Q: The target is a CARD domain-containing protein from Siluroidei.

Target sequence: MDGEAHQDSEVKRGVQFLKKNRNELIDRIVAVKPIADELFLIIGSHKYEKILQAPTEYDQKRLLYDITEKGGTKSQYAFYKALIKHEKYLVEDLEEKLSK

Starting minibinder: SREVRRMLLEIGDAAANSRRLQRRLAEGVRAAIENNDGAVRETAEVILQLVLAGSARARRRARREILRRVAGLTPQNRRNVILILANLVRIIHQ

A model of the two together, with the target as the first chain:
């Protein structure tokens, strides 16, 4: 199996998962700070502070989404991986509906 | 400072003992350099020297310099450098 071809397919599925489930994820994510911590290398201190200083949890989650979308495919895939780690059951629930 | 020293030892050792980890750690540090500025970026540049060091002496020298810089950082800049180091340690344990 070609690990690079599998990685590209996983990246595409992850990005598609984020797009398809945007509203549900913004509603249900609770682990904003742990996710942002893991993205720090990619987003840097300015965007990190912008997320954490937003006035509501909803605004924090919306900014997290907007920042990672503007960061392109690499940033979106890193966000997806962070979700798998910190919101495992939420991700499994949403992916399980797709496998029915 | 004790926690920073521990992370630097772990990062240096991982990079020295695994070419795969060295490449992944260097990629992570280069991203940190790209996405930060000022004293945080300057400190990340020395962290890259630690990751790429070719000898134990070079690793010790880089580690001492990083600790000196961290001791002189503002609380916010120190927090950001610690966050960079924590993310590098996470790469080791993936």
């Amino acid at each position: 199996m070609d690990g690079e071809a599998h990685q590209d397919s996983e990246v595409k599925r992850g990005v598609q998962f984020l797009k398809k489930n945007r509203n549900e994820l913004i509603d249900r994510i609770v682990a904003v700070k742990p996710i942002a911590d893991e993205l720090f290398l990619i987003i840097g201190s300015h965007k990190y502070e912008k997320i954490l200083q937003a006035p509501t949890e909803y605004d924090q989650k919306r900014l997290l989404y907007d920042i990672t979308e503007k960061g392109g495919t690499k940033s979106q895939y890193a966000f997806y991986k962070a979700l798998i780690k910190h919101e495992k059951y939420l991700v499994e629930d949403l992916e399980e509906k797709l496998s029915k | 400072s004790r926690e920073v020293r521990r992370m630097l030892l772990e990062i240096g050792d991982a990079a020295a003992n695994s070419r795969r980890l060295q490449r992944r750690l260097a990629e992570g540090v280069r991203a940190a350099i790209e996405n930060n500025d000022g004293a945080v970026r300057e400190t990340a540049e020395v962290i890259l020297q630690l990751v790429l060091a070719g000898s134990a002496r070079a690793r010790r020298r880089a580690r001492r310099e990083i600790l000196r810089r961290v001791a002189g950082l503002t609380p916010q800049n120190r927090r950001n450098v610690i966050l960079i180091l924590a993310n590098l340690v996470r790469i080791i344990h993936q």

A: All structures here, and all gains, losses and unchanged outcomes, are computed rather than measured.

Q: Is predicted binding diminished in the binder's L83K mutant?

A: Yes, greatly. L83, in helix 5, rests against the target's D37, F40 and Y48, whereas the mutant has no reliably modelled position on the target. Lysine probably puts a charge where the aromatic rings favor a nonpolar neighbor.

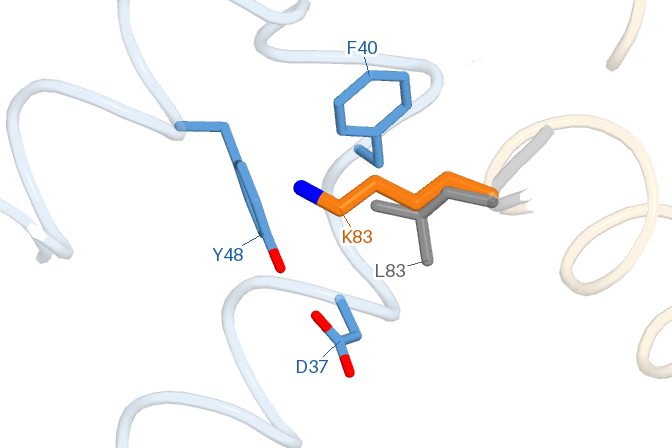
L83K overlaid on the earlier pose near target D37, F40 and Y48, with the old side chain gray, the new one orange and target residues blue. Each close-up shows one of several predicted models, with close polar atoms joined by dashes; only those that persist from model to model count as bonds in the text.

Q: Does G28K weaken the modelled interaction?

A: Yes, severely. G28, in helix 2, only grazes the target's L41, and with lysine the docking becomes uncertain. A long, charged side chain may not fit where glycine sits.

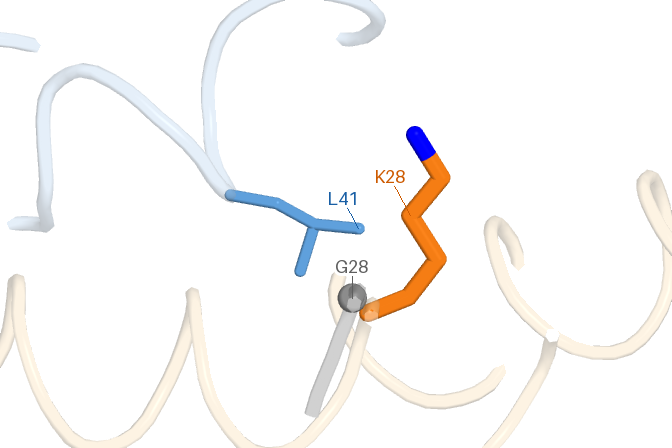
G28K beside target L41.

Q: Does computed binding rise after A32L?

A: No, it falls sharply. A32, a turn further along helix 2, also brushes the target's L41, but the mutant finds no dependable placement. Leucine suits that neighbor chemically, so crowding is the likelier problem.

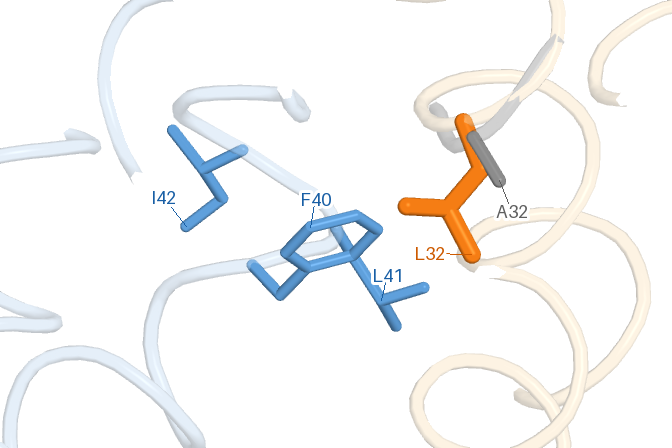
A32L overlaid on the earlier pose near target F40, L41 and I42.

Q: What does L83Y do to the predicted strength of the complex?

A: It weakens it greatly. Leucine's fit against the target's D37, F40 and Y48 gives way to an uncertain arrangement. Tyrosine's rigid ring and hydroxyl may be hard to accommodate there.

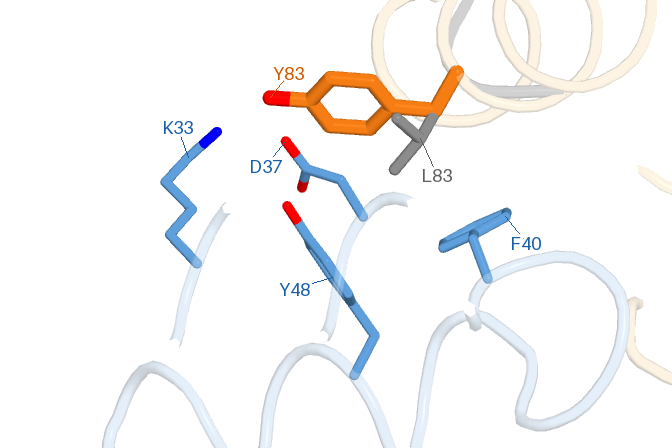
L83Y overlaid on the earlier pose near target K33, D37, F40 and Y48.

Q: Should I expect L88F to leave binding intact, or change it?

A: Expect a large change for the worse. L88, in helix 5, makes only glancing contact with the target's L41, yet the mutant cannot be placed with confidence. The larger ring might disturb the interface or the binder's own packing.

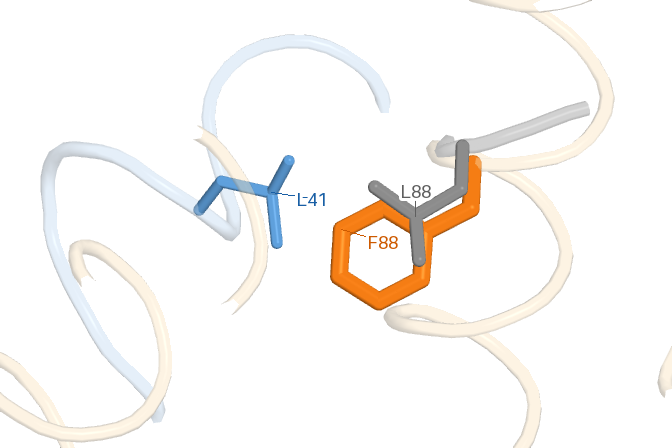
L88F beside target L41.

Q: Is I84D predicted to be deleterious to binding?

A: Yes, highly. I84, in helix 5, lies against the target's F40 and L41, and with aspartate no convincing complex emerges. Burying a charge against these hydrophobic side chains is probably costly.

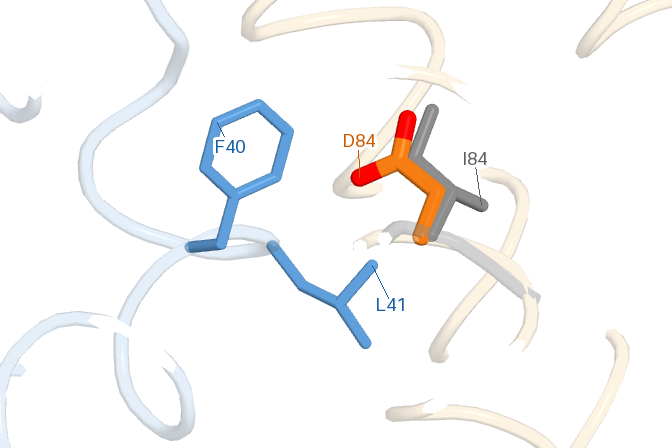
I84D overlaid on the earlier pose near target F40 and L41.

Q: Is modelled binding diminished in the E45Q mutant?

A: Yes, it is diminished. This binder position, in helix 3, makes no consistent contact with the target as either glutamate or glutamine, so the contacts do not explain the loss.

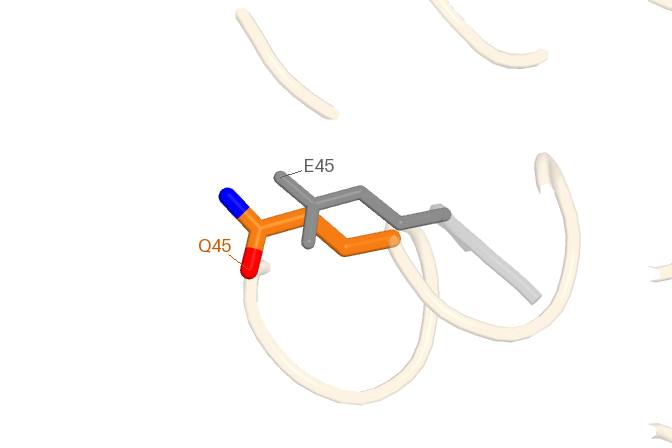
E45Q, with no target residue close enough to draw.

Q: Does A31L weaken the predicted interaction?

A: No, the interaction tightens. A31, in helix 2, hardly reaches the target's L41, while leucine settles against it. The added nonpolar surface probably fills a gap. This mutant becomes the baseline.

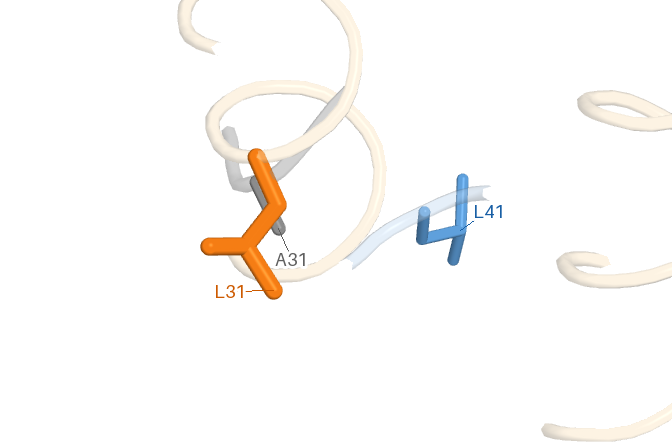
A31L beside target L41.

Q: Does computed binding rise after L31H?

A: No, it falls steeply. Histidine only skims the target's L41, and the baseline's hydrogen bond from binder Q76 to target E49 disappears. A flat, polar ring seems a poor substitute for leucine's hydrophobic contact, so L31 stays.

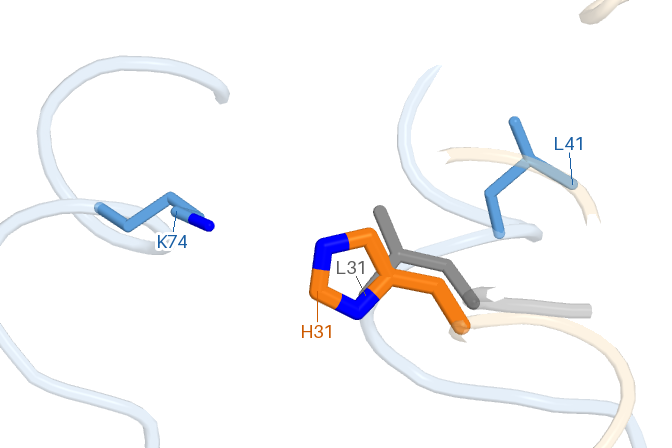
L31H near target L41 and K74.

Q: What does N36A do to the strength of the modelled complex?

A: It weakens it drastically. N36, in a binder loop, hydrogen-bonds to both the backbone and side chain of the target's S45. Alanine's methyl group cannot do this, and the binder's placement becomes unreliable, suggesting that these bonds anchor it.

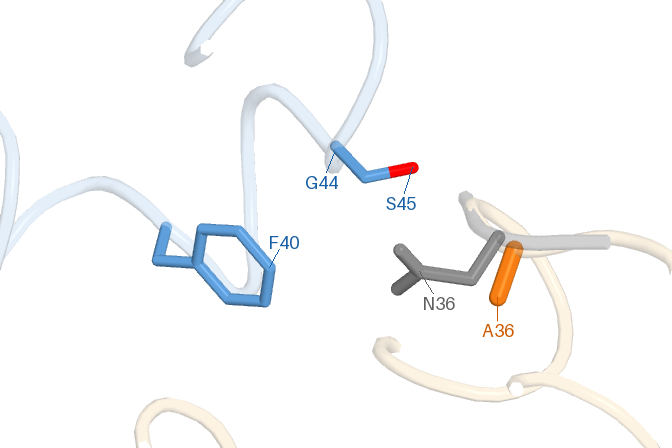
N36A near target F40, G44 and S45.

Q: Should I expect N80Y to leave binding intact, or change it?

A: Expect a change for the better. In the baseline, N80 in helix 5 touches the target's F40 and S45. Tyrosine keeps those contacts, extends to Y48 and E49, and hydrogen-bonds to E49. The binder's D37 also gains a hydrogen bond to target H46. A ring with a polar group seems well suited to this mixed aromatic and acidic surface. The baseline now carries A31L and N80Y.

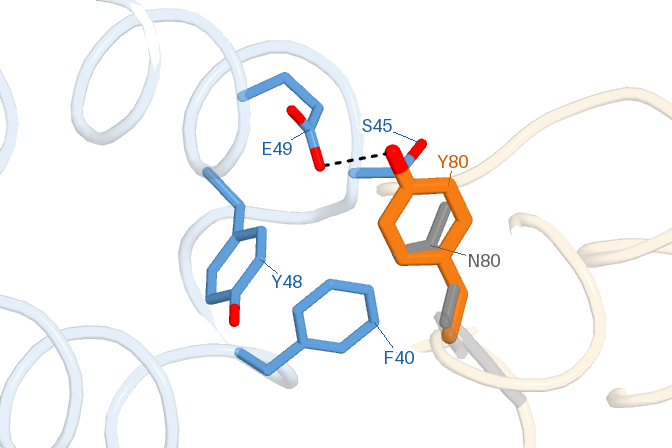
N80Y among target F40, S45, Y48 and E49.

Q: Is L83F deleterious to predicted binding?

A: Yes, strongly. Phenylalanine still meets the target's D37, F40 and Y48, but the binder's Y80 no longer nestles against target E49. The ring may nudge its neighbor aside, and being hydrophobic is apparently not enough at position 83.

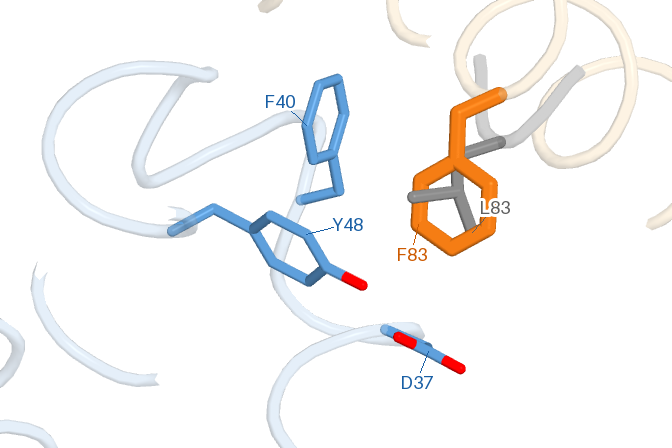
L83F among target D37, F40 and Y48.

Q: Is computed binding diminished in the I84R mutant?

A: Yes, greatly. Isoleucine's contact with the target's F40 and L41 is lost to an uncertain docking. With aspartate also faring badly, this site appears to reject charge of either sign.

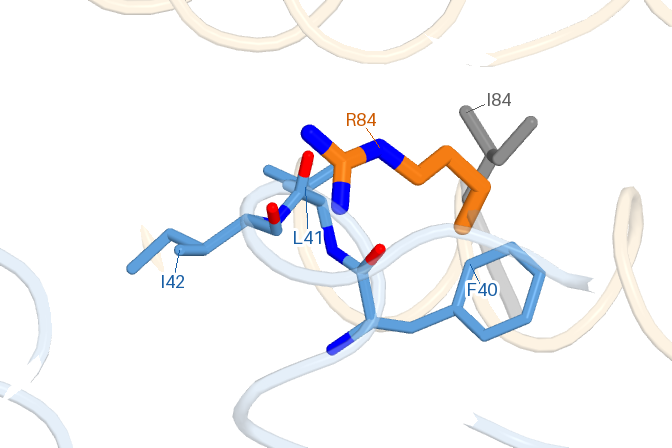
I84R overlaid on the earlier pose near target F40, L41 and I42.

Q: Does N35H weaken the modelled interaction?

A: Yes, it does. N35, in helix 2, hydrogen-bonds to the backbone of the target's L41 and I42. Histidine keeps the bond to I42 and leans against that residue, but loses the bond to L41. Asparagine's compact amide probably matches this backbone better.

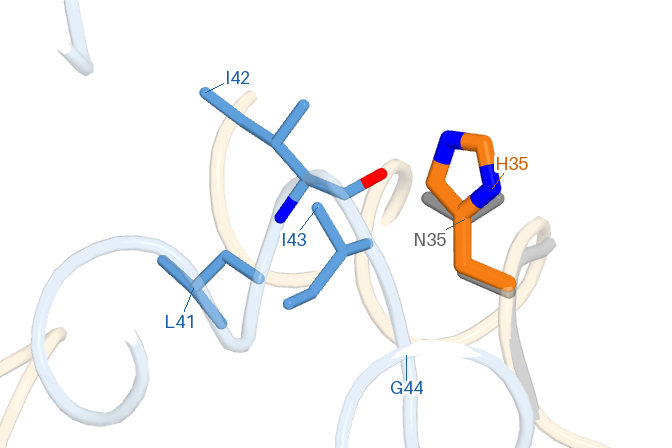
N35H near target L41, I42, I43 and G44.

Q: Does predicted binding rise after L83M?

A: No, it falls. Methionine retains the contacts with the target's D37, F40 and Y48, but the binder's Y80 loses touch with Y48. Flexible and nonpolar, it costs less than lysine or the aromatic replacements, though leucine's branched shape appears to fit best.

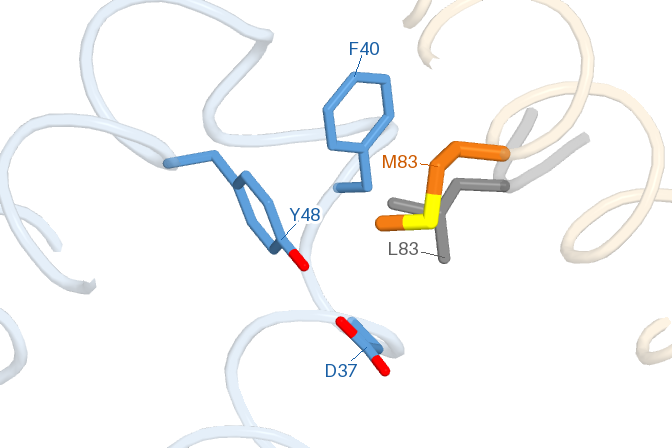
L83M among target D37, F40 and Y48.

Q: What does Y80H do to the computed strength of the complex?

A: Nothing notable. Histidine keeps the contacts with the target's F40, S45 and E49, including the hydrogen bond to E49. It no longer reaches Y48, while the binder's Q76 comes to rest against E49. A ring that can bond to E49 may matter more than touching Y48. The baseline keeps Y80.

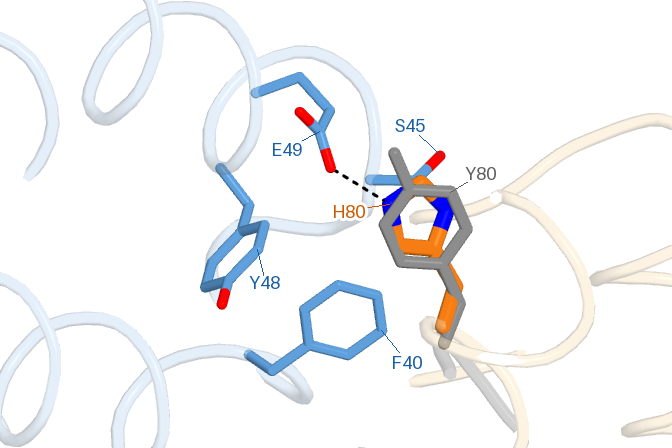
Y80H among target F40, S45, Y48 and E49.

Q: Should I expect R90P to leave binding intact, or change it?

A: Expect it to stay essentially intact. R90, near the end of helix 5, lies against the target's E38, and proline makes no lasting target contact. The arginine contact thus seems dispensable, and a helix-breaking residue may matter little so near the chain's end. The baseline keeps R90.

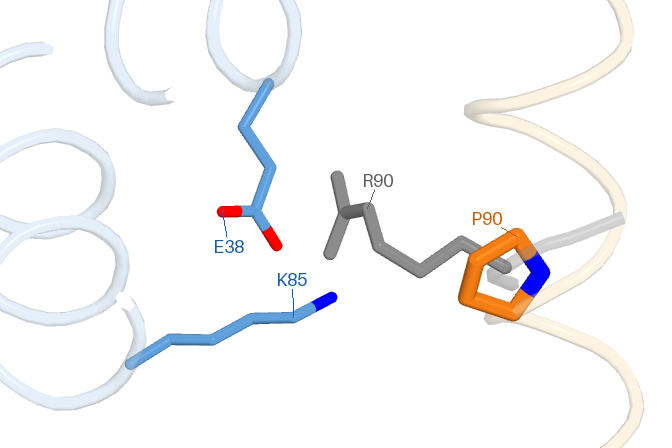
R90P near target E38 and K85.

Q: Which design comes out best overall?

A: The one carrying A31L and N80Y. It is predicted to bind far better than the start, with a confidently modelled interface.

Its sequence: SREVRRMLLEIGDAAANSRRLQRRLAEGVRLAIENNDGAVRETAEVILQLVLAGSARARRRARREILRRVAGLTPQNRRYVILILANLVRIIHQ

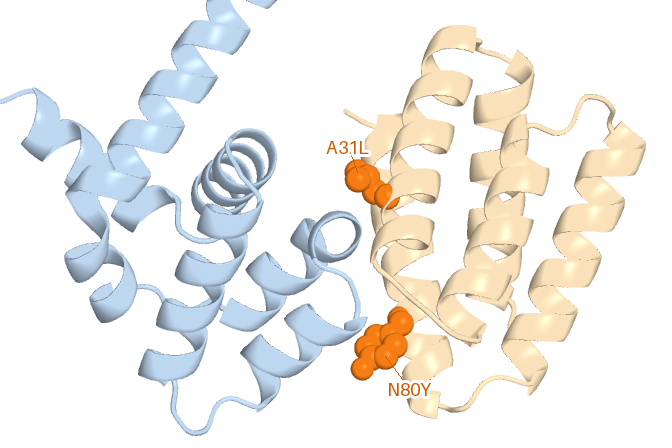
The final complex, with the target pale blue, the binder pale orange and the side chains that differ from the start as orange spheres.

Q: What does this target want from a binder?

A: The predictions favor covering the target's F40 and L41 with well-fitted aliphatic side chains: leucine at binder positions 31 and 83, and isoleucine at 84. They favor asparagine at 35 and 36, bonding to the target's L41 and I42 backbone and to S45. At 80 they favor a ring that hydrogen-bonds to target E49, either tyrosine or histidine. Binder D37, Q76 and N87 add hydrogen bonds to target H46, E49 and the D37 backbone respectively, though no replacement tests them.

The predictions disfavor charge at binder positions 83 and 84, aromatic rings at 83 and 88, histidine at 31 and 35, and bulky replacements for G28 and A32. They also favor keeping binder E45, for reasons that remain unclear. A light contact with the target's L41 does not always mean spare room: of the enlargements at such positions, only A31L improves predicted binding.